Ranking minibinder variants against a probable chorismate pyruvate-lyase

The target is a probable chorismate pyruvate-lyase from Ralstonia nicotianae.

Target sequence: MSGAAMSYPRSPWRGALPPMAVYGQHWARWAVGVNSLTARLRAASSSFRVELLGQGRALPLRDEWRCLGLPRAAETLAREVLLICDEAPVVYAHTIVHPRSVAADWPFLRALGTQPLGHALFADPRVARGAFEFALLDGRHPLVKRAHAALGGTPPGAMARLPARRSVFRRGVSAMLVTEVFLPALAVFDPPPMM

Starting binder: MSKKEKIKKLDEEMKKLDEEMVKIAKKKGYKVDEDEGYMPYDPPEDEEIDKLQEEIYKVMVEKAKLQ

Predicted complex (target, then binder):
């Protein structure tokens, strides 16, 4: 029985920040804040907006479906946005919503449009946020490909790793997975100091 | 040098770094997911690959600052 691999493919997602000297404390300060990412981006910039890339039914990605306890074939409600500071896209966000989530648990989803999801989630005291997972996603990961497509196509250097985080938000029996890929332009913004 | 010329040189540098990274990964026997066109989700820690990844990211940041 010598045909088995001596190592297994592993999920890129870890419970701790990946080391990367280029980011130092800057990436850590964006990734681990207790306040909503949206509120911090507004504070760090002169202007902020959400660009809705799409919302509709989709199958979860290969590394997403077990986060919500889904079989791979189950459809989710998926939402994709760019978070844009001073006209620079700084975050690509991909959200999937468990198909058994009810409209009463996430009433803002139908009306959200271009409004930031994070503010609505953190305003509801019945929402429990799971622990963050972190990854360095390389340019062949579907989320990095989608982020580049949203920015106008696949540029040179598209194989580079981008830092990402995700967590599951729960309310009653309803759940959603929010994944945020931090784009290179974020490096020109400093997270605000904690008060 | 003009902003366009700087961006073009940064793009060329990133392309060379990508190609070098793929060559090193193949030489060391790390799998590249040829069916889906991406590297393994979590390749072994490798200082040479990590250094190239950090260099590419630095160039991406410099390009973003010009735009």
């Amino acid at each position: 029985m010598s045909g088995a691999a001596m190592s297994y493919p592993r999920s890129p997602w870890r419970g701790a920040l990946p080391p990367m000297a280029v980011y130092g404390q800057h990436w850590a300060r964006w990734a681990v804040g207790v306040n909503s990412l949206t509120a911090r981006l507004r504070a760090a910039s002169s202007s902020f907006r959400v660009e809705l890339l799409g919302q509709g039914r989709a199958l979860p990605l290969r590394d997403e479906w077990r986060c919500l306890g889904l079989p791979r074939a189950a459809e989710t409600l998926a939402r994709e946005v760019l978070l844009i500071c001073d006209e620079a896209p700084v975050v690509y966000a991909h959200t999937i919503v468990h198909p058994r989530s009810v409209a009463a648990d996430w009433p803002f989803l139908r009306a959200l449009g271009t409004q930031p999801l994070g503010h609505a989630l953190f305003a509801d005291p019945r929402v429990a946020r799971g622990a963050f997972e972190f990854a360095l996603l390389d340019g062949r990961h579907p989320l990095v490909k989608r982020a580049h497509a949203a920015l106008g196509g696949t540029p040179p250097g598209a194989m580079a790793r981008l830092p990402a985080r995700r967590s599951v938000f729960r309310r009653g029996v309803s759940a959603m997975l929010v994944t945020e890929v931090f784009l290179p332009a974020l490096a020109v913004f400093d997270p605000p100091p904690m008060m | 040098m003009s902003k366009k010329e700087k961006i073009k040189k940064l793009d060329e540098e990133m392309k060379k770094l990508d190609e070098e990274m793929v060559k090193i990964a193949k030489k060391k026997g790390y799998k590249v997911d040829e069916d889906e066109g991406y590297m393994p989700y979590d390749p072994p820690e490798d200082e040479e690959i990590d250094k190239l990844q950090e260099e590419i990211y630095k160039v991406m940041v410099e390009k973003a600052k010009l735009q």

All structures and outcomes here are computed predictions, not laboratory measurements.

The first candidate, Y41N+I56S+K58E, is expected to make little difference, so the starting design stays. Binder Y41 rests on target P12, and binder I56 on target G157 and A160; their smaller replacements only graze the surface. Position 58 has no steady contact either way. As the binder shifts, its D18 gains hydrogen bonds to the target backbone, perhaps offsetting the lost packing.

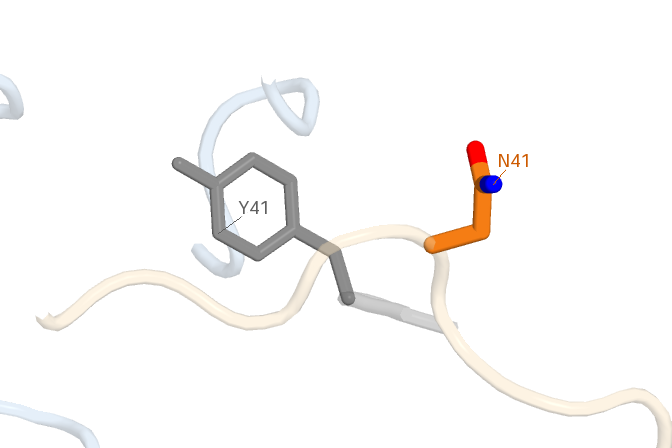
Y41N, old side chain gray and new orange, with no target residue (blue in other close-ups) near enough to draw. Throughout, dashed lines are the polar contacts of just the one model drawn; the description keeps to bonds found in a majority of the models.

Y41D+P44I is expected to help greatly and becomes the best design so far. Binder P44 has no lasting contact, whereas I44 makes a backbone hydrogen bond to target R161. Proline restricts the backbone and lacks an amide hydrogen, so replacing it may let the loop settle against this strand. Binder position 41 leaves target P12 and brushes R10, while binder D18 bonds to the backbone of target A158 and M159. The two swaps share the credit.

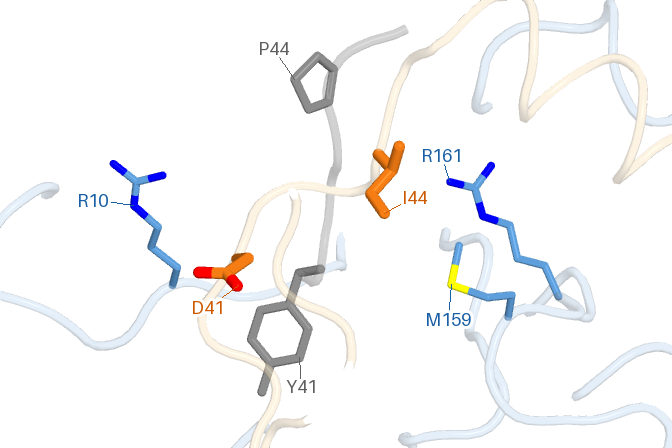
Y41D+P44I with target R10, M159 and R161.

E36D+P40D+M60V is expected to hurt badly, yielding no reliable bound arrangement. Binder loop residues E36 and P40 only skim the target beforehand, but M60, on the second helix, lies against target P156, L162 and P184. Valine may be too short to cover that nonpolar patch.

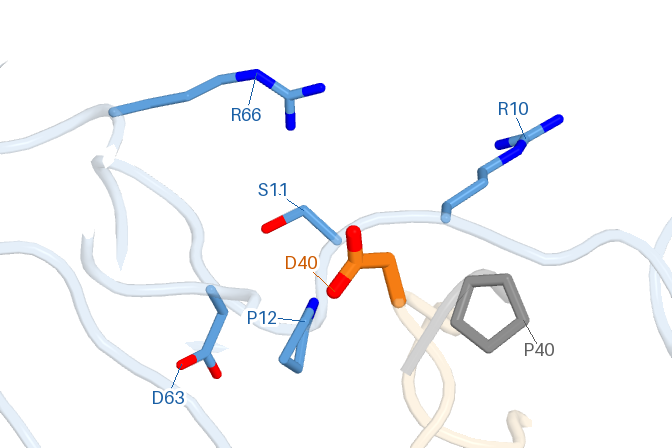
P40D with target R10, S11, P12, D63 and R66.

With D11S+D18E+Q53W, the expected harm is again large, and the binder cannot be placed with confidence. Before the swaps, binder D11 touches target T154, while binder D18 and Q53 between them hydrogen-bond to the target backbone from A158 to R161. Tryptophan may be too bulky so near that backbone, though its effect is not isolated.

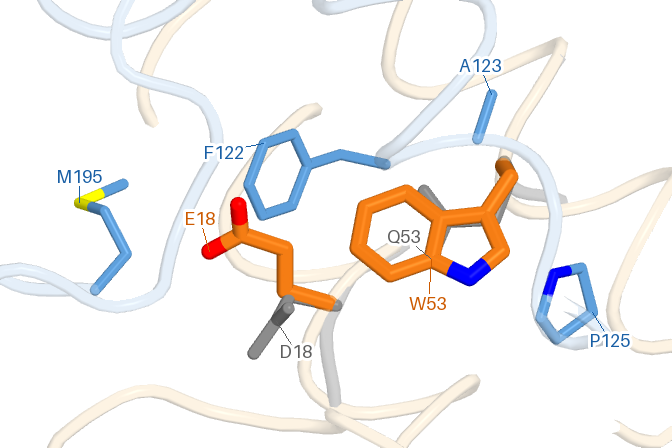
Q53W and D18E with target F122, A123, P125 and M195.

D35S+M60E is expected to hurt severely. Binder position 35 stays clear of the target. Binder E60 still reaches target P156 and P184 but loses L162, and charge is probably costly in this nonpolar setting. The binder also shifts, breaking the bonds from its D18 to target A158 and M159.

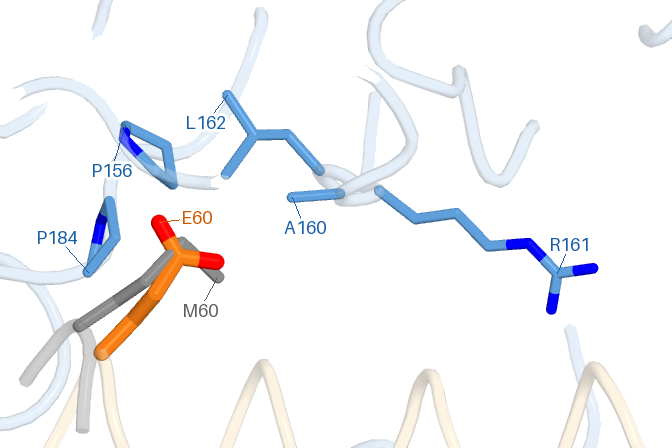
M60E with target P156, L162 and P184.

The candidate Q53M+E54A+V61I is expected to do much harm, leaving the binder's placement uncertain. Methionine cannot reproduce the hydrogen bonds from binder Q53 to the backbone of target M159 and R161. However, binder V61, against target P184 and A187, also grows, and binder E54, at the edge of target A21 and V22, loses its charge. The cause remains open.

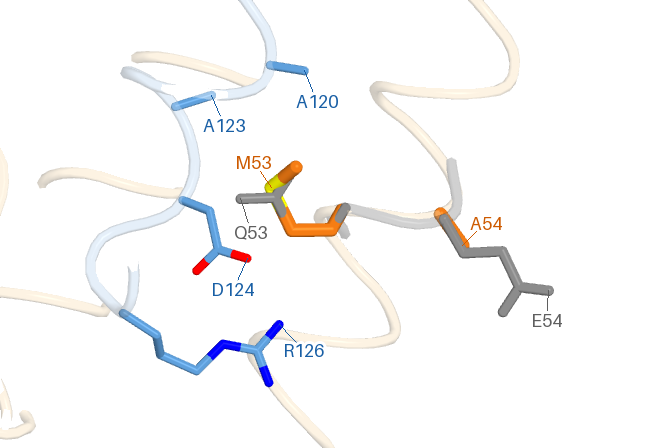
Q53M and E54A with target A120, A123, D124 and R126.

M14I+E36D+M39W is expected to hurt. Binder position 14 still meets target P156, and position 36 loses a faint contact with target K145. Where binder M39 only grazes target R10, W39 spreads across target L61, R62 and R140 to P142. That added surface may come at a price: binder E34 approaches the like-charged target D138, and binder D18 and I49 stop packing against target M159.

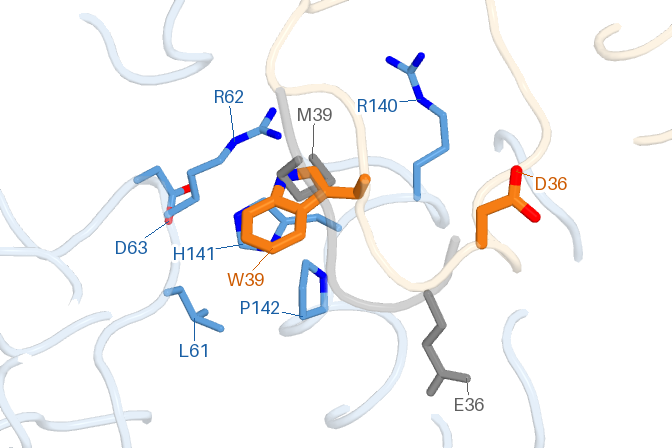
M39W and E36D with target L61, R62, R140, H141 and P142.

For D18E+P40E, the expectation is that the pair hurts. Binder E18 bonds to the backbone of target G157 to M159, where D18 reaches A158 to A160. Binder position 40 moves from the fringe of target R10 to a backbone bond with target R140, while binder K31 loses its own bond to that arginine. The binder shifts, and these trades do not clearly explain the result.

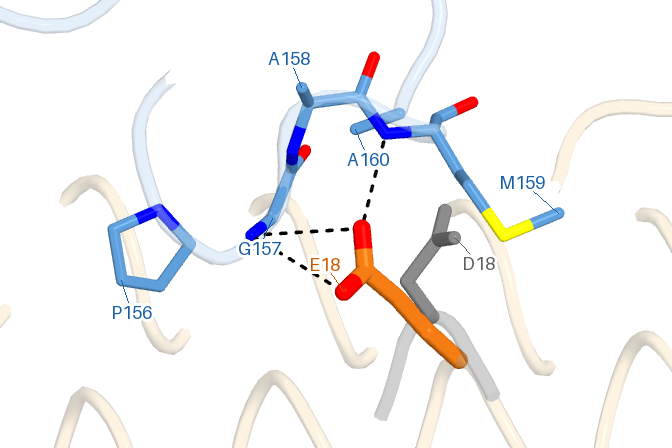
D18E with target residues P156 to A160.

D18E+M39N+I56M is expected to help, and all three swaps join the best design so far. Binder E18 keeps the bonds to the backbone of target A158 and M159, M56 lies on target A160 as isoleucine does, and N39 brushes target R62. The gain may come from the binder loop, where D41 now forms a salt bridge with target R62, Y38 hydrogen-bonds to target D138, and V32 takes over the backbone bond to target R140. D18E has now appeared with opposite outcomes, so its companions seem to matter.

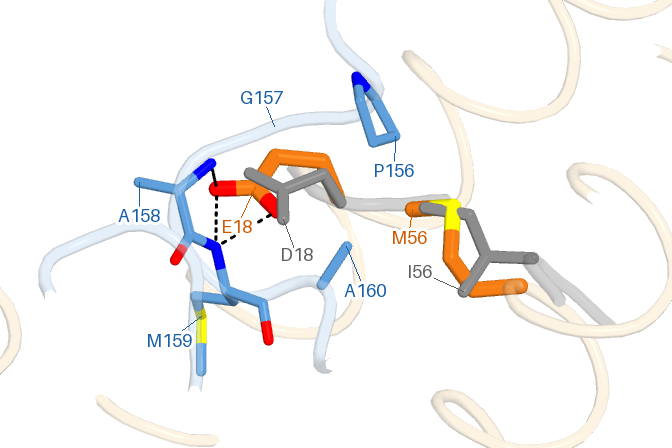
D18E and I56M with target residues P156 to A160.

P40E+Y57V+M60W is expected to hurt. Binder position 40 leaves target R140 for P142, close to the negative D63. On the binder's second helix, position 57 trades target Y23 for W27, and W60 touches a wider area but loses target P156. Reshaping this face may be what shifts the binder, whose loop loses the V32 and Y38 bonds.

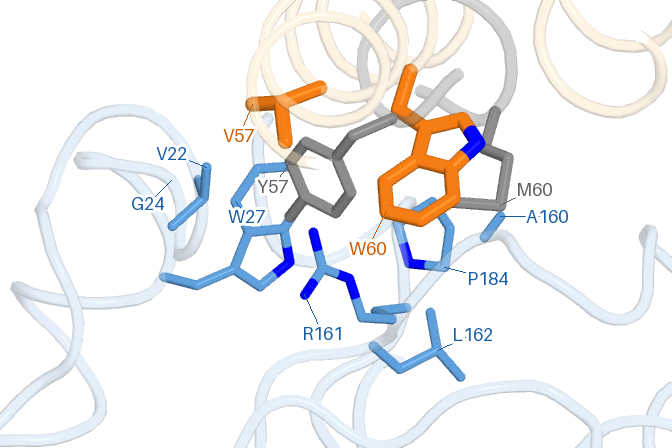
M60W and Y57V with target W27, A160, L162 and P184.

Heavy harm is expected from M14W+V22L+E54N, which gives no dependable complex. In the best design so far, binder M14 sits on target P156 and binder V22 on target M159, while binder E54 makes only glancing contact. Enlarging both first-helix residues may crowd this target loop.

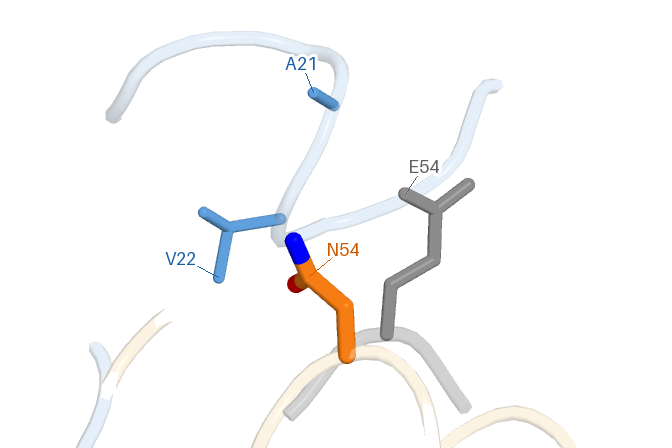
E54N with target A21 and V22.

Y38F+N39M+M60L is expected to hurt greatly, again without a trustworthy placement. Phenylalanine lacks the hydroxyl that binder Y38 can offer target D138, and binder position 39, lightly touching target R62, reverts to methionine. Leucine keeps binder position 60 nonpolar, but its branched shape may fit less well among target P156, A160 and P184.

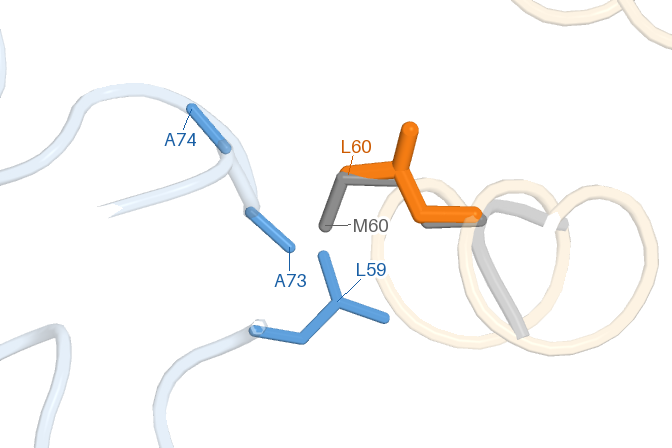
M60L with target L59, A73 and A74.

M21L+V32D+P43I is expected to hurt a great deal. The binder docks differently: its position 21 leaves target M159 for L59 and A73, position 32 loses its bond to target R140, and position 43 moves from target P12 to P9, S11 and R62. With so much rearranged, the contacts cannot single out one swap.

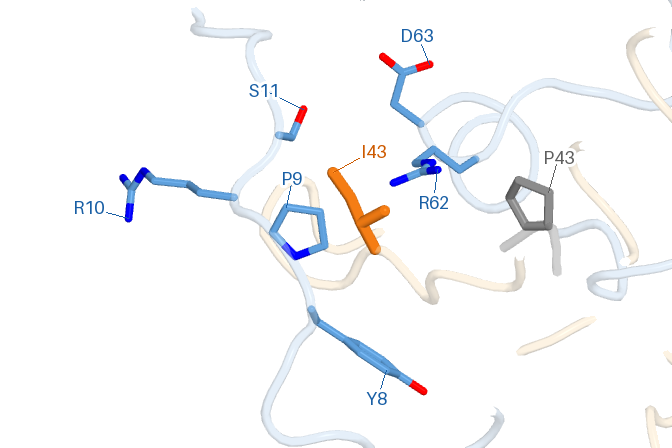
P43I with target P9, S11 and R62.

K28R+P40E+Q53A is expected to help and is carried forward. Binder position 28 has no steady contact before or after. Binder E40 extends proline's contact with target R140 to H141 and P142. Binder A53 still touches target R161 but gives up glutamine's hydrogen bonds, which therefore seem dispensable here. Binder Y38 switches its hydrogen bond from target D138 to K145, which also gains a salt bridge with binder E34. A better fit between the acidic loop and this basic surface may explain the gain.

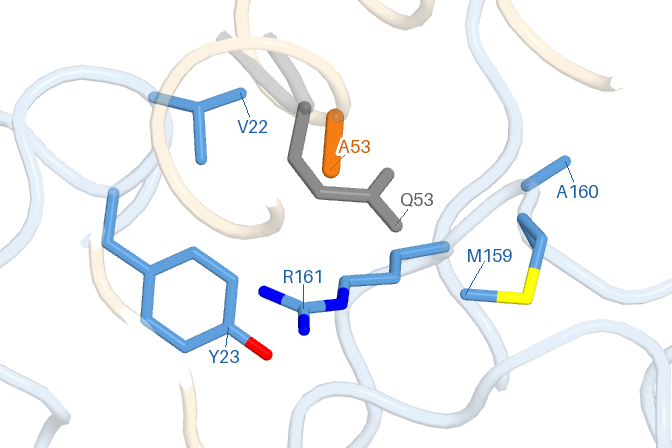
Q53A with target M159, A160 and R161.

That candidate is the best overall and is predicted to be far better than the start. It combines D18E+K28R+M39N+P40E+Y41D+P44I+Q53A+I56M.

Final binder: MSKKEKIKKLDEEMKKLEEEMVKIAKKRGYKVDEDEGYNEDDPIEDEEIDKLAEEMYKVMVEKAKLQ

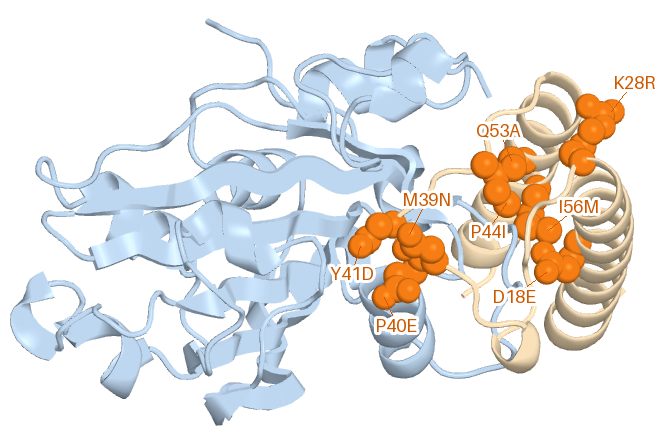
The final complex, target pale blue and binder pale orange, with side chains that differ from the start as orange spheres.

The predictions favor a binder that grips target G157 to R161. On the first helix, that means an acidic side chain at position 18 to accept backbone hydrogen bonds, and nonpolar M21 and V22 against target M159. Binder I44 adds a backbone bond to target R161, and binder D50 a salt bridge. They also favor an acidic binder loop, with D42 and E45 paired to target R10, E45 also to target R14, and E34 to target K145. Glutamate at binder positions 18 and 40 appears in both better and worse candidates, so its value seems to depend on context.

On the binder's second helix, the predictions favor alanine or glutamine at 53, and M60, V61 and A64 against the nonpolar surface around target P184. Every candidate replacing M60 fares worse, although none changes it alone. Likewise judged only from combined swaps, the things to avoid are tryptophan or methionine at 53, extra bulk at 14 and 22, and changes that pull the binder away from target M159.